# Mutating a minibinder against a type III effector

The target was a type III effector from Pseudomonadota, possibly a single domain of it.

Target sequence: MMKVQSSTVPSITIESNSKTAIGDAEHALAKIASQPNGNALLSGLNNFSQSGKRVKIFVAPRGGNMRNATMPVDDIDSPGEDNRNAMKNASKSSLGFKGKGASAIVEWNPSKSLALNAAGEPVGHTQDTSKAYLSLAHELVHAYRITKGTYTGGSGTEGFQPGTRAAEEELRATGLDKWADEPISENGIRAEHGEPPRRAYPLSRDRGDQVAEFDPTATYRG

Starting binder: MKFLKDDDELSIEINRLHDEMMDVHAEKHGKDTSGTYEQAKKQAKEITKEEFIEVLKDIIKELKAQ

Computed backbone of the complex, before any changes:
């Protein structure tokens, strides 16, 4: 496993078994940083790292099937499966006050770009890797909210029903509904790069697992 | 009584926003606001005044959207 400190975002560590995948992540970070909303996102991550809240990106080799996902972690140097303290610290309270923040892991697949129809709705993945920076930006918005302490995500399938905290987290990270004007969002970043807005996030139905954003039997977990 | 006793510009803005948050909360969820006040006092000590203003504005925005 190669481990590289990003030259674009010094507080981010990039890890992969593939030298090409390390380059893909650095290129995507540079592209995100090149416009104001993406720069604000990444500058925020650098700022929160001064409080010890770090971000690590695990990058899939090209052609792999790894999901895009983000999770808070108790120990970013030895990530375990039990991250309940990190989840509590990452989460804002039911009254809306922020948590202390937590470190985050981002899993990113540079071979999975979201395909939108003319209405802006996800219809699948494309192998067009030039758009994969948008999925990284989406995950980094979750990492931003985790490190800031304003995260409302979770795990499990009940979390993606309309009106749940996890559904609201995805709508906010995408920049939909009441968060349509949120600059630190996927749509805020799409706009400054001239990409069409994403108009939907598919919510869980009855599957009992994490799902991709466009598959009606799976939801994309951020 | 003021939420913060300081008279600097940020404290004046915090007092205005805190009053607005408490009013909107009471309008949406009823007059028992003691838990909100206690969390606000705790967080005001944990973060900068600028950060706290952002927190209060966000809470007000989300309460009004309910």
């Amino acid at each position: 496993m190669m481990k590289v400190q990003s030259s674009t975002v010094p507080s981010i560590t990039i890890e992969s078994n593939s030298k090409t995948a390390i380059g893909d992540a650095e290129h995507a970070l540079a592209k995100i940083a090149s416009q104001p909303n993406g720069n604000a996102l990444l500058s925020g991550l650098n700022n929160f790292s001064q409080s010890g809240k770090r971000v690590k990106i695990f990058v899939a080799p090209r052609g792999g099937n790894m999901r895009n996902a983000t999770m808070p972690v108790d120990d970013i140097d030895s990530p375990g499966e039990d991250n309940r303290n990190a989840m509590k610290n990452a989460s804002k309270s039911s009254l809306g006050f922020k948590g202390k923040g937590a470190s985050a892991i981002v899993e990113w697949n540079p071979s999975k770009s979201l395909a939108l129809n003319a209405a802006g709705e996800p219809v699948g993945h494309t192998q067009d890797t030039s758009k994969a920076y948008l999925s990284l930006a989406h995950e980094l918005v979750h990492a931003y909210r985790i490190t800031k302490g304003t995260y409302t995500g979770g795990s499990g399938t009940e979390g993606f029903q309309p009106g749940t905290r996890a559904a609201e987290e995805e709508l906010r990270a995408t920049g939909l509904d009441k968060w349509a004007d949120e600059p630190i969002s996927e749509n805020g970043i799409r706009a400054e790069h001239g990409e069409p807005p994403r108009r939907a996030y598919p919510l869980s139905r009855d599957r009992g697992d994490q799902v991709a954003e466009f598959d009606p039997t799976a939801t994309y977990r951020g | 009584m003021k939420f913060l006793k300081d008279d600097d510009e940020l404290s004046i803005e915090i007092n205005r926003l805190h009053d607005e948050m408490m009013d909107v909360h009471a309008e949406k969820h009823g007059k028992d606001t003691s838990g909100t006040y206690e969390q606000a006092k705790k967080q005001a000590k944990e973060i900068t005044k600028e950060e706290f203003i952002e927190v209060l504005k966000d809470i007000i925005k989300e309460l009004k959207a309910q």

All structures and binding outcomes here were computed, and none was tested by experiment.

## Helix 2 and the binder's N-terminus

Step 1, T36L, was a predicted gain for binding. In helix 2 of the binder, Thr36 had rested against the target's Phe97, and leucine kept that contact. Replacing a small, partly polar side chain with a longer hydrocarbon probably covered the aromatic ring better. This variant became the parent, the design on which further mutations were made.

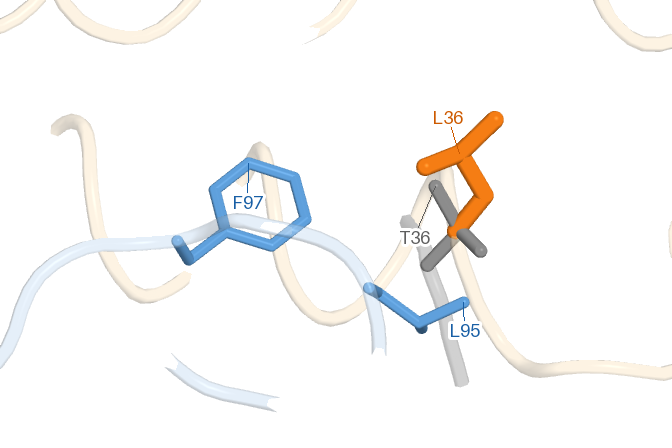
T36L beside the target's Leu95 and Phe97, with the old side chain gray, the new one orange and target residues blue. Each close-up shows one of several predicted models, with close polar atoms joined by dashes; the text follows the consensus of the predictions, so the two can differ.

After Q39F+V55M+A65Y in step 2, the predicted affinity was much lower, and the complex could not be modelled reliably. In the parent, Gln39 lay against the target's Leu95 and Phe97, while in helix 3 Val55 met Phe97 and Lys98, and Ala65 met Lys178. Every replacement was bulkier, so crowding was plausible, but no single mutation could be blamed. The parent was kept.

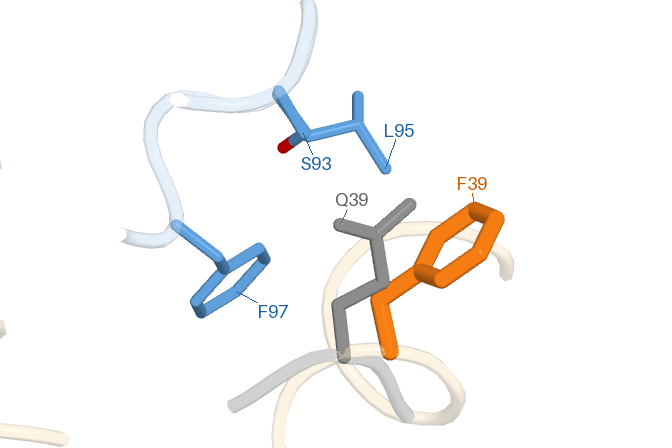
Q39F with the target's Ser93, Leu95 and Phe97.

Relative to the parent, K2E in step 3 seemed to leave modelled complex formation unaffected. Neither lysine nor glutamate at this loop position made lasting contact with the target, which probably explained why reversing the charge mattered so little. It was not carried forward.

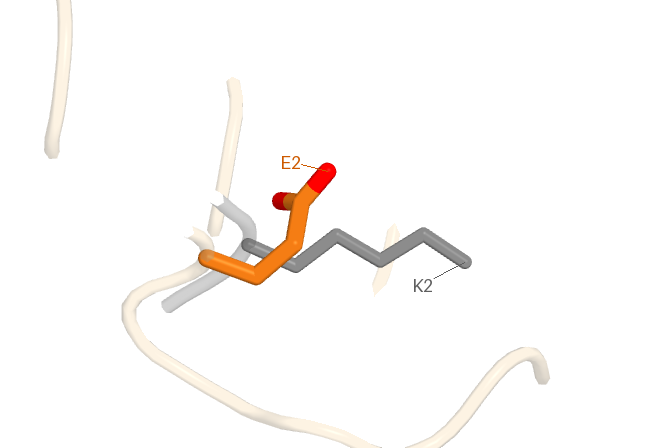
K2E, with no target residue near enough to be drawn.

L36A, placed in the parent in step 4, shifted predicted binding very unfavorably. Where Leu36 had sat against the target's Phe97, alanine only grazed Leu95 and Phe97. A new contact between the binder's Gln43 and the target's Lys98 did not compensate. Together with step 1, this suggested that position 36 needed enough nonpolar reach to cover the ring, and leucine stayed.

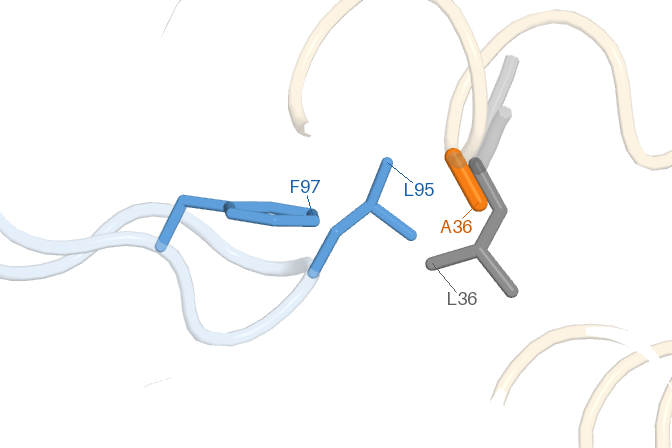
L36A with the target's Leu95 and Phe97.

Predicted affinity increased following G35P+L36M+Q39E in step 5. Met36 reached the target's Leu95 as well as Phe97. Glu39 kept glutamine's contacts with those residues and accepted a hydrogen bond from the target's Ser93, an interaction that Gln39 had made in the starting design but not in the parent. Pro35, like glycine before it, only brushed Leu95, and a salt bridge from the binder's Lys61 to the target's Asp181 disappeared.

Flexible methionine could plausibly fit around neighboring hydrophobic side chains, and a carboxylate suits a serine hydroxyl, but the individual contributions were not separated. All three mutations were carried into the new parent.

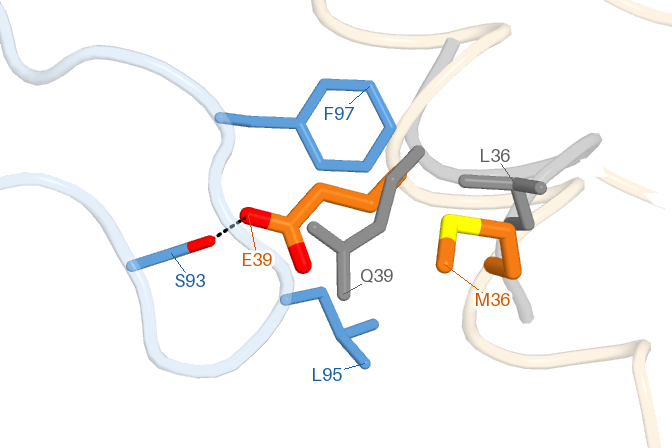
Q39E and L36M with the target's Ser93, Leu95 and Phe97.

## Position 40 and the end of helix 3

Step 6, A40L+E62Q+A65M, was a large predicted loss for binding and gave no dependable model of the complex. The binder's Ala40 had touched the target's Phe97, and Ala65 its Lys178. Glu62 had formed salt bridges with the target's Lys92 and Arg172 and leaned against Trp179. Glutamine removed the charge behind those bridges, while leucine and methionine added bulk where a methyl group already reached the target. Either effect could have contributed, and the variant was dropped.

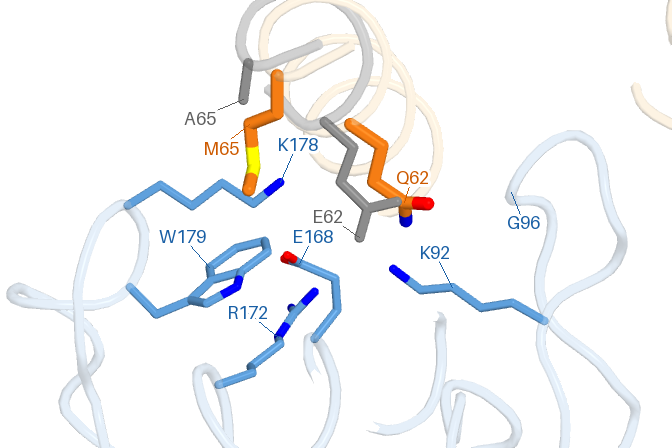
E62Q and A65M, laid onto the parent's pose, near the target's Lys92, Arg172, Lys178 and Trp179.

After A40I+K61Y+E62F in step 7, the expected affinity was far lower, again without a credible bound arrangement. The binder's Lys61 and Glu62 had both contacted the target's Trp179. Aromatic replacements might seem suited to a tryptophan, but Phe62 could not pair with Lys92 and Arg172, and Ile40 added a branched side chain next to Phe97. The causes remained entangled, and the parent stood.

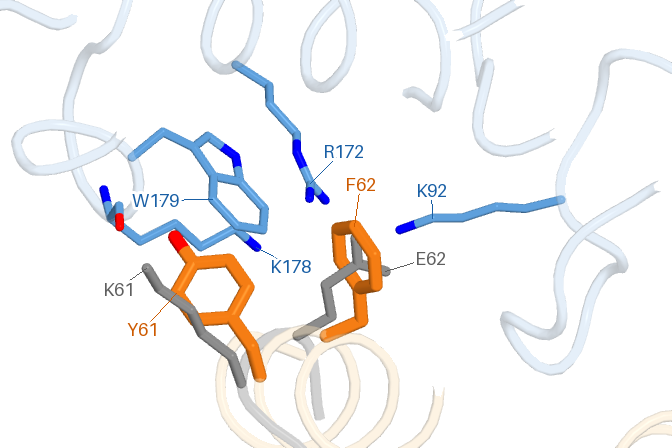
E62F and K61Y, laid onto the parent's pose, near the target's Lys92, Arg172, Lys178 and Trp179.

## Around positions 39 and 43

Relative to the parent, E39D in step 8 seemed to disfavor modelled complex formation. Aspartate retained the contact with the target's Phe97 but lost the hydrogen bond to Ser93 and the contact with Leu95. Because the charge was unchanged and the side chain was one methylene shorter, reach appeared to matter here. Glu39 was retained.

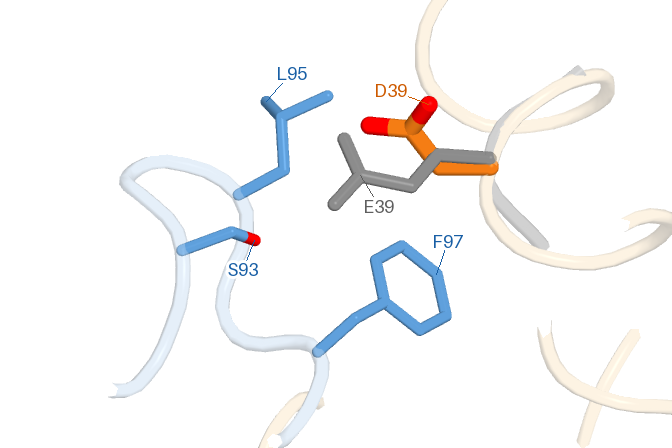
E39D with the target's Ser93, Leu95 and Phe97.

E39I, placed in the parent in step 9, shifted predicted binding sharply for the worse and was discarded. Isoleucine also kept only the contact with the target's Phe97. It had no polar group to offer Ser93, and despite being hydrophobic it did not hold on to Leu95. The contacts did not explain why it fared worse than aspartate.

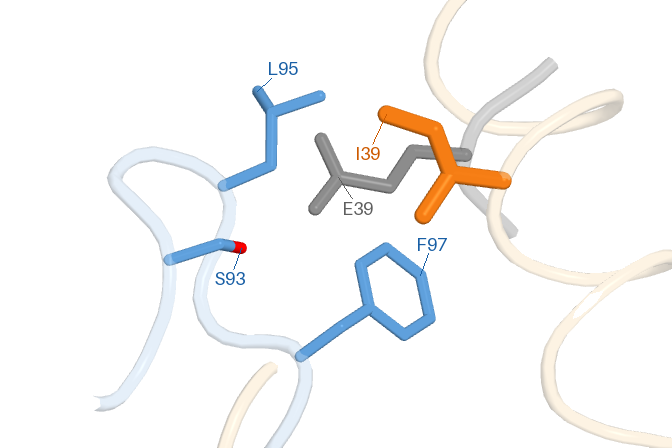
E39I with the target's Ser93, Leu95 and Phe97.

Predicted affinity fell steeply following E39I+E54D+D58N in step 10, and the binder could not be placed with confidence. Besides removing Glu39's hydrogen bond, this set shortened the binder's Glu54, which had paired with the target's Lys148, and neutralized Asp58, which had paired with Lys92 and Arg172. Since E39I alone had already caused a large loss, the result said little about the helix 3 mutations. None was kept.

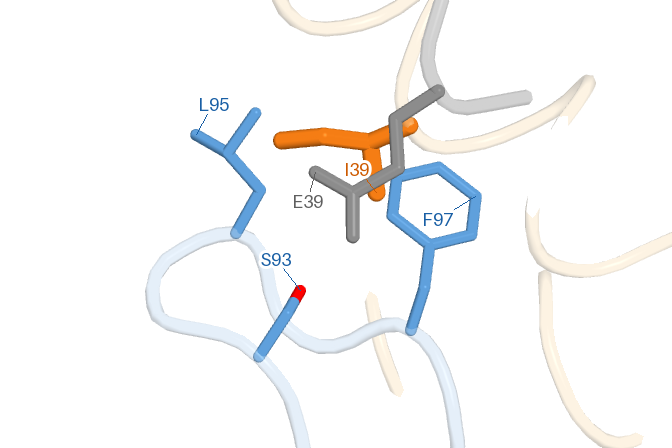
E39I, laid onto the parent's pose, with the target's Ser93, Leu95 and Phe97.

Step 11, Q43N, was a large predicted loss for binding, leaving no trustworthy model of the complex. In helix 2, Gln43 had lain against the target's Phe97 and hydrogen bonded to the backbone of Lys98. Asparagine carries the same amide on a shorter stem, so it probably could not span the distance to that backbone while staying against the ring. Glutamine remained.

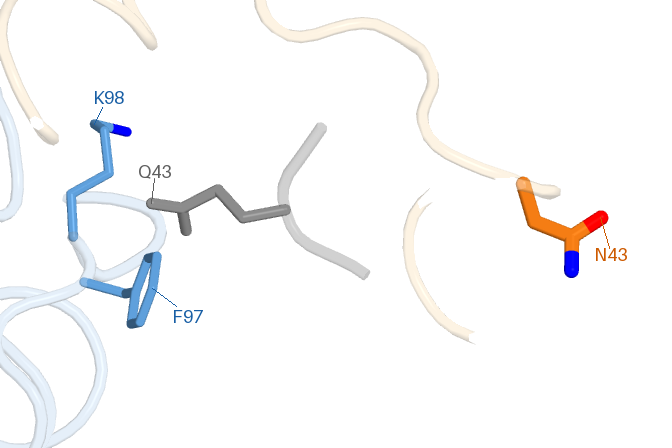
Q43N, laid onto the parent's pose, with the target's Phe97 and Lys98.

## The acidic face of helix 3 and the Phe97 site

After E54Q in step 12, the predicted affinity was lower. The binder's Glu54 had formed a salt bridge with the target's Lys148, whereas glutamine, similar in size but neutral, found no stable partner. Farther along the helix, Asp58 lost its bridges to the target's Lys92 and Arg172, and Ala65 lost touch with Lys178. The charge at position 54 therefore seemed to help seat the whole helix, and it was kept.

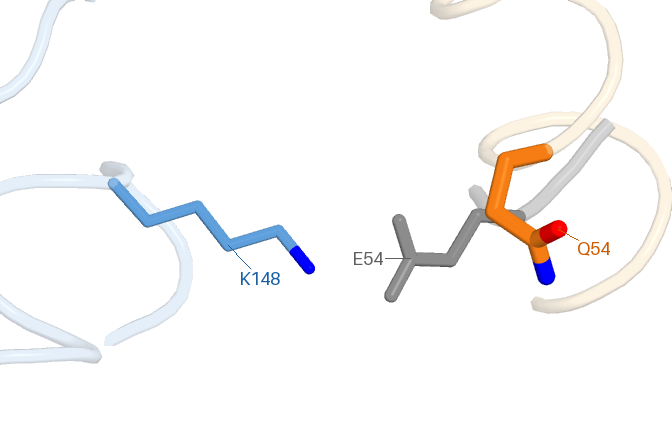
E54Q with the target's Lys148.

Relative to the parent, M36F+A40M+E62Y in step 13 seemed to strongly disfavor complex formation, with no convincing pose predicted. Met36 and Ala40 had both bordered the target's Phe97, and a rigid ring together with a longer side chain may have overfilled that space. Tyr62 also gave up the charge that had engaged the target's Lys92 and Arg172. These explanations could not be told apart, and the set was rejected.

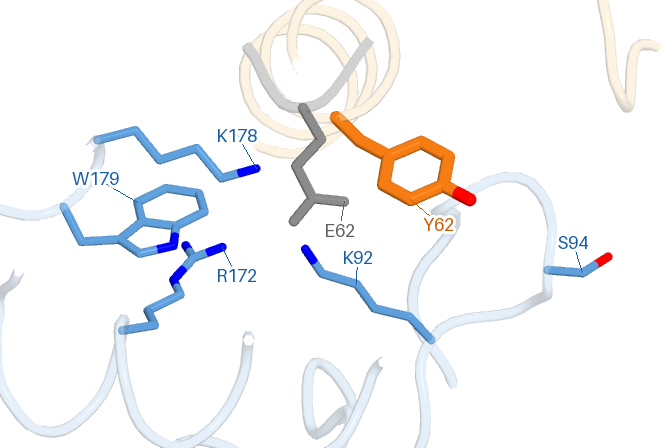
E62Y, laid onto the parent's pose, near the target's Lys92, Arg172, Lys178 and Trp179.

H25F+F52I+E54K, placed in the parent in step 14, shifted predicted binding very unfavorably and left the binder's position unresolved. His25 in helix 1 had only skimmed the target's Leu95, and Phe52 in helix 3 its Phe97. Lys54 put a positive charge where glutamate had paired with the target's Lys148. Repulsion would fit step 12, although the other mutations might have disturbed the binder's own fold. The parent was unchanged.

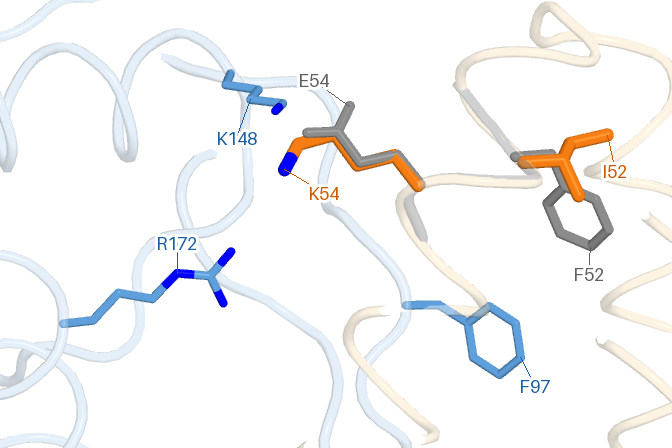
E54K and F52I, laid onto the parent's pose, with the target's Phe97, Lys148 and Arg172.

Predicted affinity decreased following E39P in step 15. Like aspartate and isoleucine, proline touched the target's Phe97 but lost Ser93 and Leu95, consistent with a need for a long, polar side chain. Proline can also strain a helix, yet its penalty was milder than isoleucine's, which the contacts did not account for. Glu39 stayed.

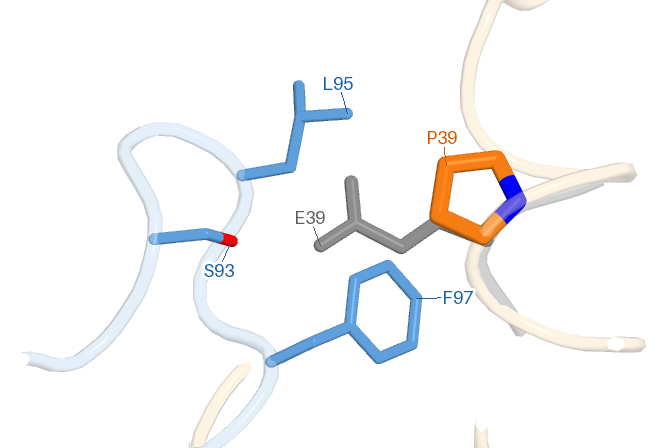
E39P with the target's Ser93, Leu95 and Phe97.

Step 16, M36S+A40V+Q43N, was a large predicted loss for binding and yielded no reliable complex. Serine removed the nonpolar length with which Met36 had covered the target's Leu95 and Phe97, valine enlarged position 40 beside the ring, and asparagine shortened the side chain that had reached the Lys98 backbone. Q43N alone had been enough for such a loss, so the other mutations could not be judged. None was adopted.

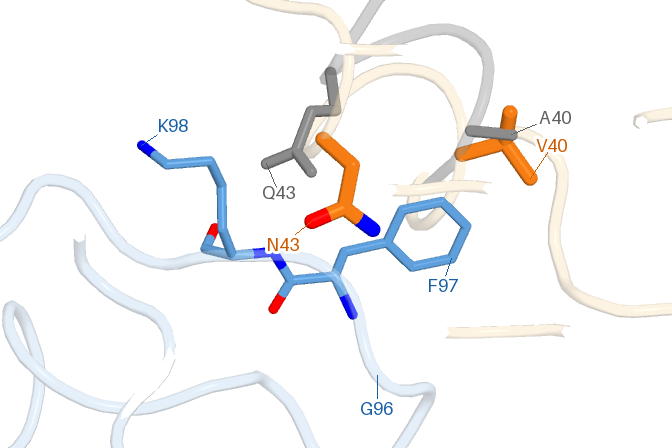
Q43N and A40V, laid onto the parent's pose, with the target's Gly96, Phe97 and Lys98.

After E62K in step 17, the predicted affinity was much lower, and the binder moved to a different pose. Lysine kept none of Glu62's contacts with the target's Lys92, Arg172 and Trp179. The binder's Asp58 also lost its salt bridges, and Ala65 left the target's Lys178. A positive charge facing this basic patch probably pushed helix 3 out of place, and the mutation was not kept.

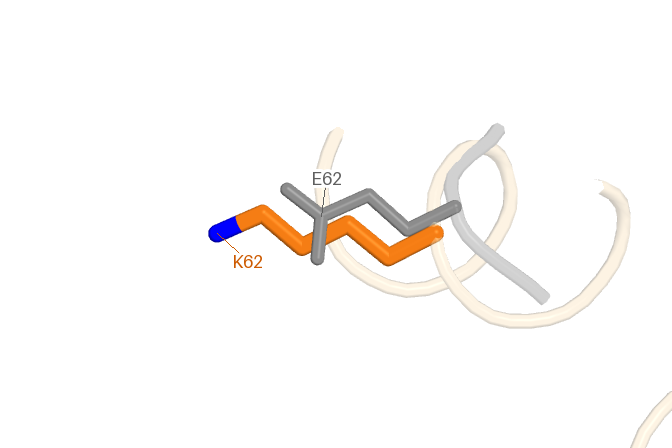
E62K, with the parent laid onto the new pose and no target residue near enough to be drawn.

## What the target favored

The best design was the parent made in step 5, carrying G35P+T36M+Q39E relative to the start. It was predicted to bind far better than the starting binder, with a confidently modelled interface.

Final binder: MKFLKDDDELSIEINRLHDEMMDVHAEKHGKDTSPMYEEAKKQAKEITKEEFIEVLKDIIKELKAQ

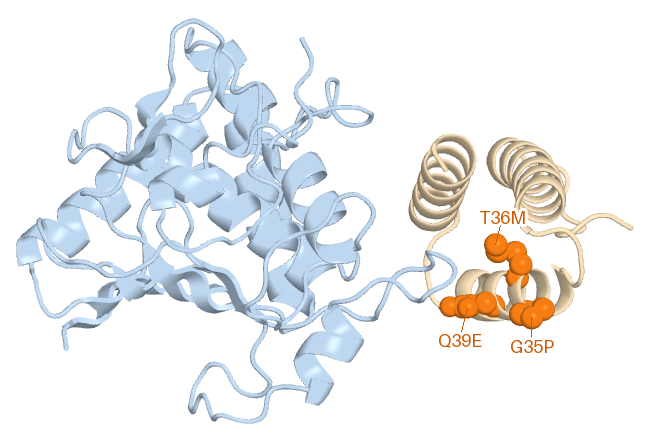
The final complex, with the target pale blue, the binder pale orange and the side chains that differ from the start shown as orange spheres.

The predictions favored a close fit around the target's loop residue Phe97, supplied by the binder's Met21, Met36, Glu39, Ala40, Gln43, Val55 and Ile59. Position 36 did best with a long nonpolar side chain, leucine or methionine. Position 39 favored glutamate, which reached the target's Ser93 and Leu95, and position 43 favored glutamine, which reached the Lys98 backbone.

They also favored an acidic face on helix 3, with Glu54 opposite the target's Lys148, and Asp58 and Glu62 opposite Lys92 and Arg172. Beside these, the binder's Lys61 and Glu62 met the target's Trp179, and Ala65 met Lys178.

The predictions argued against shortening positions 36, 39 or 43, putting a hydrophobic residue at 39, neutralizing Glu54 and reversing the charge of Glu62. Every variant that enlarged Ala40 or Ala65 or neutralized Asp58 also fared poorly, but those changes always came with other mutations, so the case against them was less certain.